# Designing a minibinder against a GspE N-terminal domain protein

The target is the type II secretion system protein GspE N-terminal domain-containing protein from a Dependentiae bacterium.

Target sequence: MKSANLIEGLSIILARDHLLKFTDIQALKKSFDYDEDISFEDFLLEGEFISKSDLLQALSEYYQVPQCDVTGVFLDHYLMTLIPRDVLIEHIMVPYLREGDTLWVVAAEPKDPHLPVVLGQYMTHSFSFMVGLPQDILTAIEEYTDESDTYQPNDIANRLMERSAPEIYTPDQYDERIPLLIEENDDEYESK

Starting binder: SQERRARRVRADLEERAKDDPEAAYYLEDFRYYLREAEEGGDDEGPRRRFLRFLIRYEFRRYLQ

Every structure and binding effect we discuss is a computational prediction, not a measurement.

## Helix 3 and its target partners

We begin with alanine in place of Tyr62, which rests against the target's Ala27, Lys30 and Ser31 from the binder's third helix. Taken on its own, this mutation appears to favor binding in the prediction, giving a new running best. The binder shifts, and alanine still reaches Ala27 and Lys30, so the ring may have been bulkier than this spot needs.

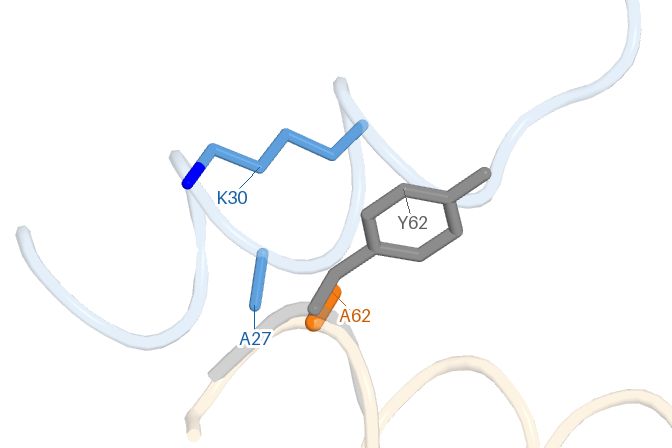
Alanine in place of Tyr62 beside target Ala27 and Lys30, with the old side chain gray, the new one orange and target residues blue. Each close-up shows one of several predicted models, with close polar atoms joined by dashes; the text counts only contacts that most of the models share.

Next come asparagine in place of Leu51, which leans on target Glu46, and histidine in place of Arg56, which hydrogen-bonds to the backbone of target Gly47. Incorporating both is predicted to reduce affinity sharply. No reliable binding arrangement emerges; lost packing, a lost hydrogen bond or both could be responsible.

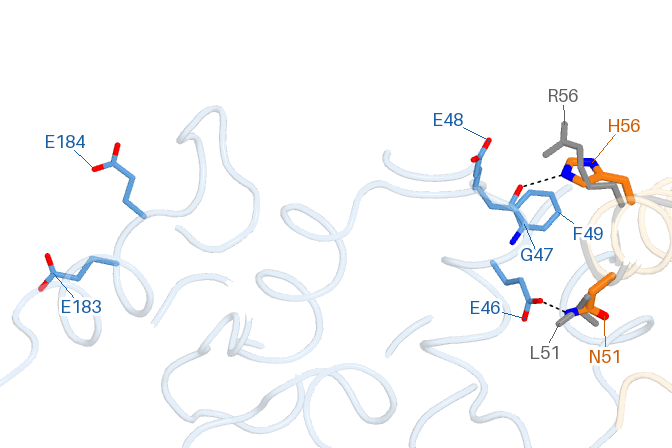
Asparagine in place of Leu51 and histidine in place of Arg56, near target Glu46, Gly47, Glu48 and Phe49.

## Helix 1 and the acidic loop

Now we try glycine in place of Ala6, a first-helix residue with no lasting target contact. For predicted binding, this mutation is neutral, and we keep the running best. Glycine makes no contact either, though the binder moves and its Arg4 settles against target Asp35.

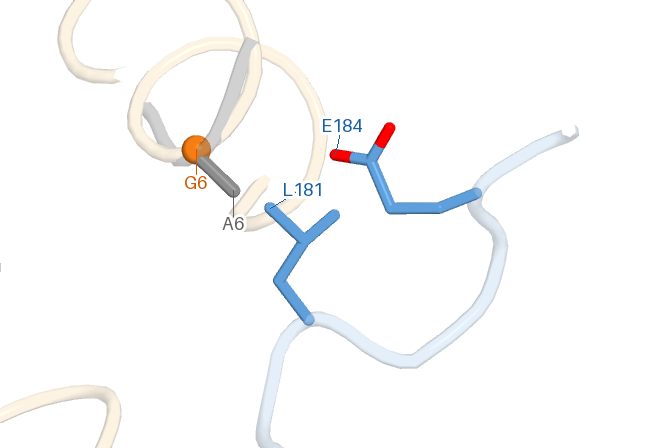
Glycine in place of Ala6, with target Leu181 and Glu184.

The next step puts lysine in place of Arg5, which hydrogen-bonds to the backbone of target Ser31 and forms a salt bridge with target Glu36. Under this mutation, predicted affinity hardly moves, and arginine stays. Lysine loses both polar interactions but still lies against Glu36, suggesting that a long, positive side chain is enough.

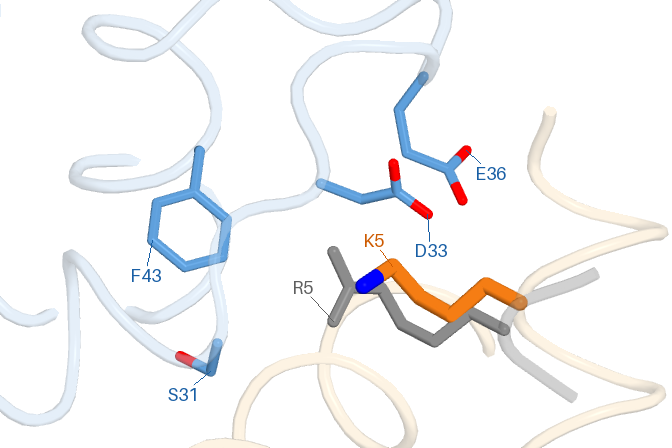
Lysine in place of Arg5, among target Ser31, Asp33, Glu36 and Phe43.

We then combine alanine in place of Arg4, a salt-bridge partner of target Asp33, with tryptophan in place of Arg60, which has no steady partner in helix 3. Together they appear binding-neutral in the model and are set aside. Neither new residue engages the target. The bridge may be dispensable because binder Arg8 also pairs with Asp33.

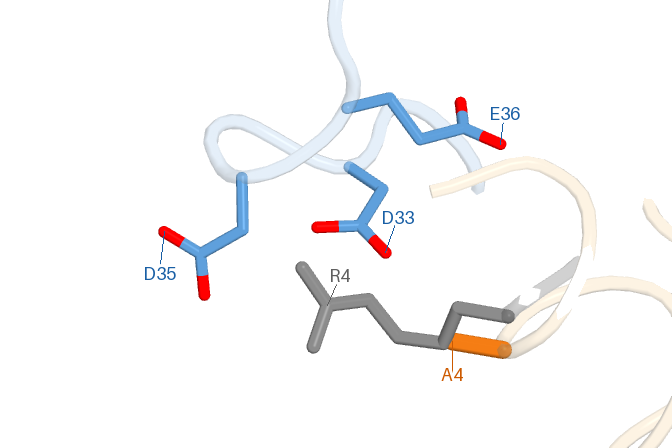
Alanine in place of Arg4, near target Asp33, Asp35 and Glu36.

## The two ends of helix 3

Consider phenylalanine in place of Arg48, which forms a salt bridge with target Glu46. Incorporating it is expected to reduce affinity, so arginine stays. The ring does lie against Glu46, but packing is probably a poor substitute for a complementary charge.

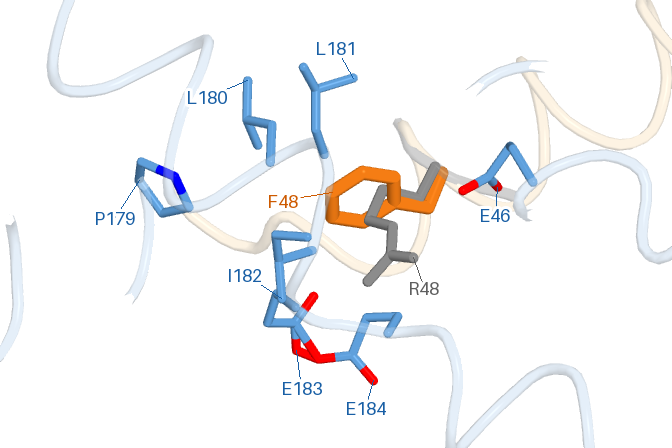
Phenylalanine in place of Arg48, with target Glu46 and the stretch from Pro179 to Glu184.

At the other end, we put valine in place of Leu63, which sits against target Ala27. For predicted binding, this is strongly detrimental, and we discard it. Valine only grazes target Asp24 and Ala27, while binder Ala62 loses target Lys30. Shorter and branched next to the backbone, valine likely lacks leucine's reach and suits the helix less well.

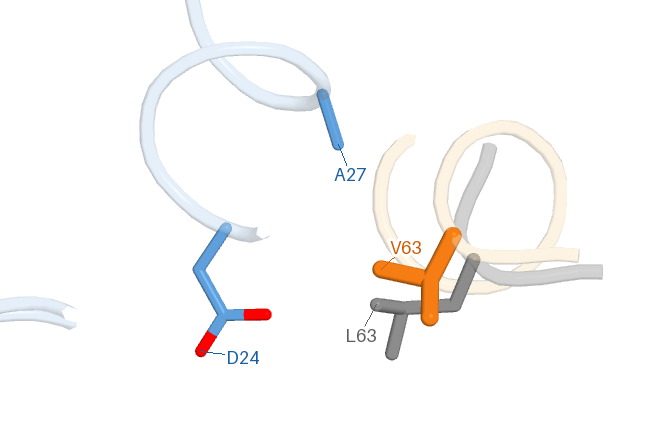
Valine in place of Leu63, facing target Asp24 and Ala27.

## Helix 2 and the target's tail

In the second helix we try phenylalanine in place of Tyr26, which touches and hydrogen-bonds to target Glu184. Under this mutation, predicted affinity moves upward, and this becomes the running best. Without the hydroxyl, the ring has no steady target contact. The contacts don't explain the gain, though the accompanying shift of the binder may contribute.

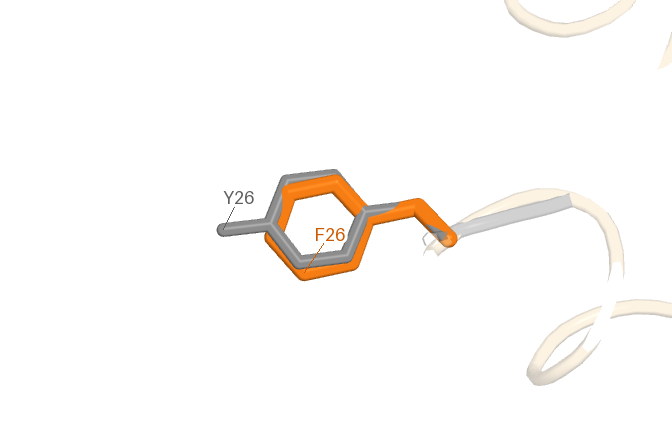
Phenylalanine in place of Tyr26, with no target residue close enough to draw.

## Around target Asp33 and Phe49

Back in helix 1, we put alanine in place of Arg8, which bridges to target Asp33. Taken on its own, this appears to disfavor binding in the model, so we retain arginine. The bridge disappears, binder Arg5 no longer rests on target Glu36, and binder Ala62 leaves target Lys30. Arg8 may therefore help position the whole binder.

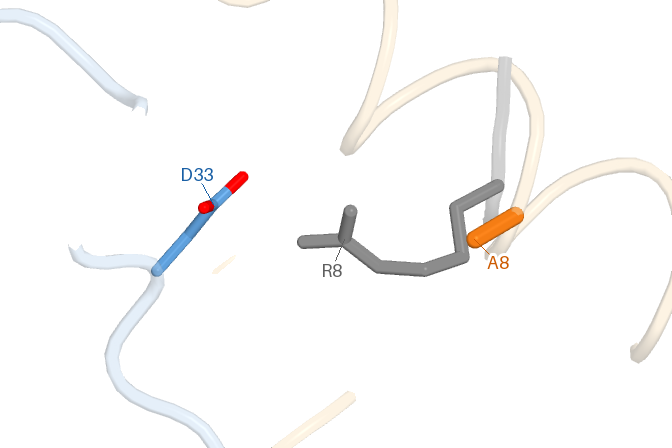
Alanine in place of Arg8, opposite target Asp33.

Next is tyrosine in place of Ile55, which nestles against target Phe43, Glu46 and Phe49 from mid-helix 3. Incorporating it is not expected to alter affinity appreciably, and the running best stands. Tyrosine keeps those neighbors, adds target Ile38 and Gly47, and hydrogen-bonds to target Glu36, while binder Arg56 gains Phe49. But the bridges from binder Arg8 to Asp33 and Arg52 to Glu46 vanish, plausibly cancelling the gains.

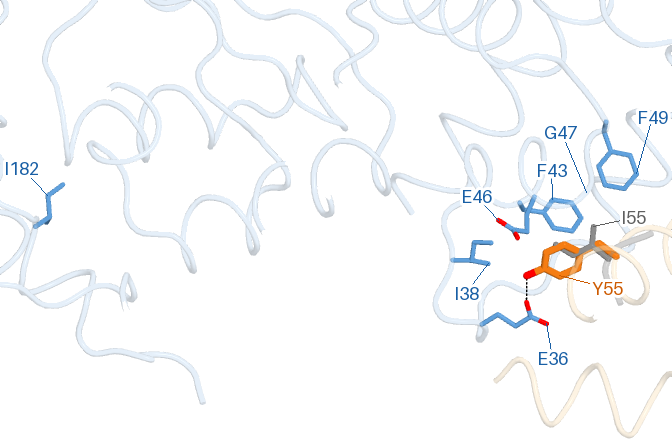
Tyrosine in place of Ile55, among target Glu36, Ile38, Phe43, Glu46 and Phe49.

## The target helix around Ala27

This step pairs leucine in place of the binder's own Glu36, a helix 2 residue without steady target contact, and isoleucine in place of Leu63, the neighbor of target Ala27. For predicted binding, the pair is strongly detrimental and is dropped. Leu36 makes no contact, Ile63 merely brushes target Asp24 and Ala27, and contacts elsewhere rearrange, costing binder Arg8 its bridge. The resemblance to valine points toward position 63, although isoleucine is not tested alone.

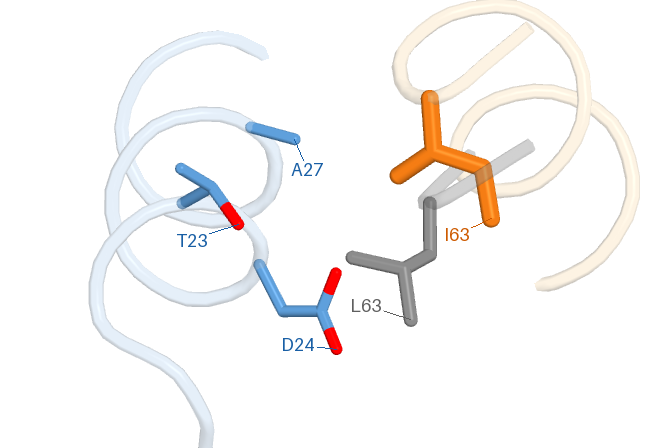
Isoleucine in place of Leu63, near target Thr23, Asp24 and Ala27.

Now take alanine in place of Arg35, also unengaged in helix 2, with tyrosine in place of Phe59, which lies against target Asp24, Ala27, Leu28 and Phe49. Under these mutations, predicted affinity moves downward, and we keep neither. Tyrosine holds the same neighbors and adds a hydrogen bond to Asp24, while Ala35 makes no contact. Burying a hydroxyl in this largely nonpolar patch could be costly, but so could losing a positive charge against an acidic target.

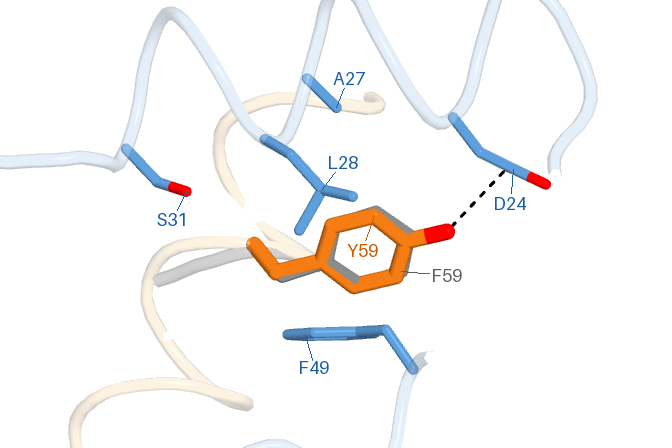
Tyrosine in place of Phe59, with target Asp24, Ala27, Leu28, Ser31 and Phe49.

## The periphery

Here we combine aspartate in place of Ser1, which skims target Glu36 and Asp37, with lysine in place of Glu38, which has no steady partner in helix 2. Together they appear to disfavor binding in the prediction and are left behind. Asp1 just reaches Asp37, and Lys38 stays unengaged. Repulsion from the acidic loop is plausible, but we cannot separate the two mutations.

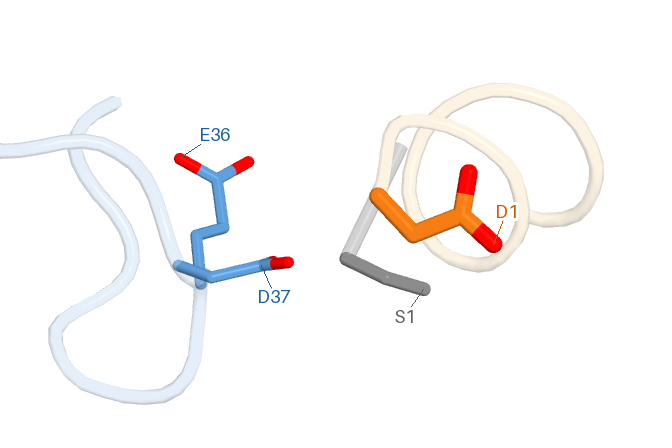
Aspartate in place of Ser1, beside target Glu36 and Asp37.

Then comes glutamate in place of Arg31, another helix 2 residue without lasting target contact. Incorporating it is predicted to leave affinity essentially unaltered, so the running best holds. Glutamate finds no partner either, which probably explains why reversing the charge is tolerated.

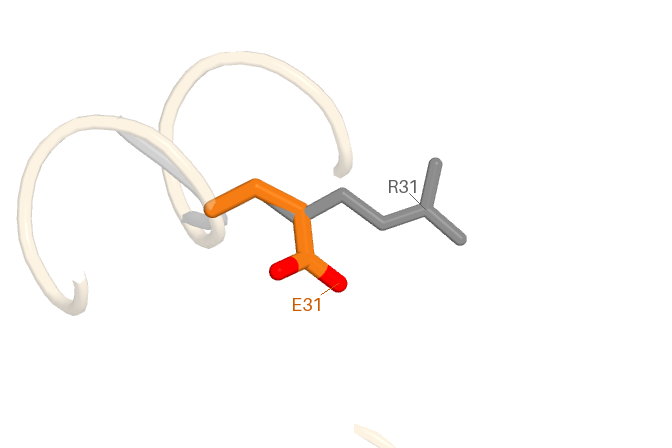
Glutamate in place of Arg31, with no target residue near enough to show.

## Around target Gly47 and Glu48

We return to glycine in place of the unengaged Ala6, now with lysine in place of Arg52. That helix 3 arginine bridges to target Glu46 and Glu48 and hydrogen-bonds to the Glu46 backbone. For predicted binding, the pair is beneficial, and both enter the running best. Lysine engages only Glu48, keeping that bridge, and Gly6 remains out of contact. Binder Arg48 stops leaning on Glu46, while Ile55 gains target Gly47 and Arg56 gains target Phe49, suggesting a better-seated helix. Glycine's earlier neutrality points toward lysine, but that test used a different running best.

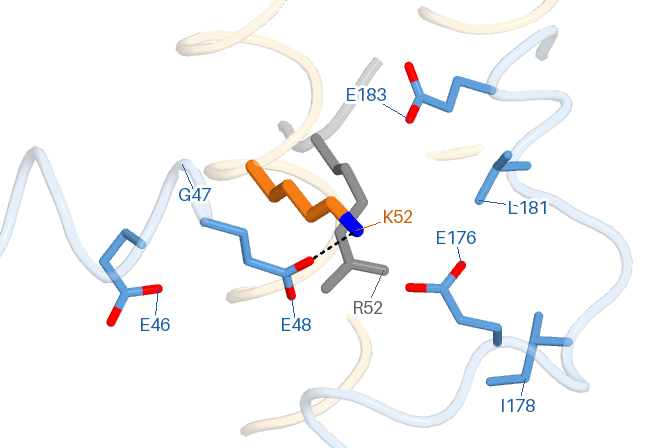
Lysine in place of Arg52, near target Glu46, Gly47 and Glu48.

We next put threonine in place of Gln2, which grazes target Glu36 from helix 1, and phenylalanine in place of Arg56, which touches target Phe49 and hydrogen-bonds to the Gly47 backbone. Under these mutations, predicted affinity moves steeply downward, and we reject them. The model finds no trustworthy placement for the binder. Both steps replacing Arg56 end this way, suggesting that its long, charged, hydrogen-bonding side chain matters, though each carries a second mutation.

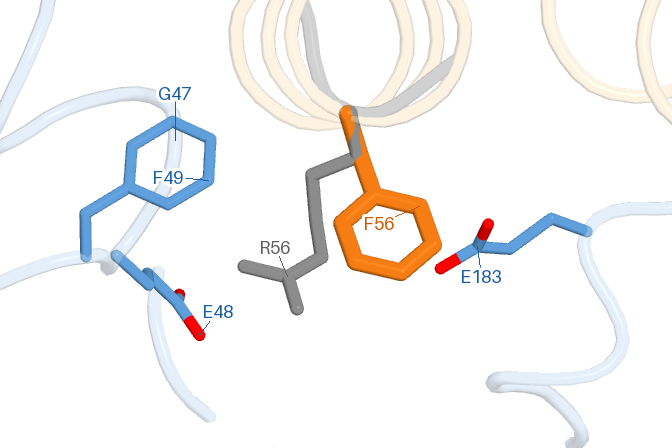
Phenylalanine in place of Arg56, laid onto the earlier design's pose near target Gly47, Glu48 and Phe49.

## What this target wants

The overall best carries Gly6, Phe26, Lys52 and Ala62. It is predicted to bind far better than the starting design, with a confidently modelled interface.

Final binder: SQERRGRRVRADLEERAKDDPEAAYFLEDFRYYLREAEEGGDDEGPRRRFLKFLIRYEFRRALQ

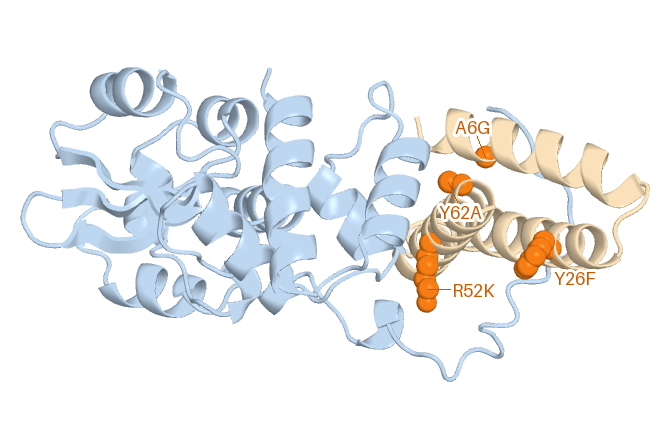
The whole final complex, with the target pale blue, the binder pale orange and side chains that differ from the start as orange spheres.

The predictions favor a nonpolar face on helix 3, flanked by positive charges. Binder Ile55 and Phe59 cover the patch around target Phe43, Phe49 and Leu28, with tyrosine tolerated at 55. Against target Ala27, they favor leucine at 63 and a small residue at 62.

For the acidic surroundings, they favor binder Arg8 opposite Asp33, Arg48 opposite Glu46, Lys52 opposite Glu48 and, less directly, Arg56 at the Gly47 backbone. Position 5 accepts arginine or lysine, and phenylalanine is preferred to tyrosine at 26.

They argue against valine, and probably isoleucine, at 63, against removing the charge at 8 or 48, and more tentatively against replacing Arg56 or adding an acid beside the target's acidic loop. An extra hydrogen bond does not by itself promise stronger predicted binding.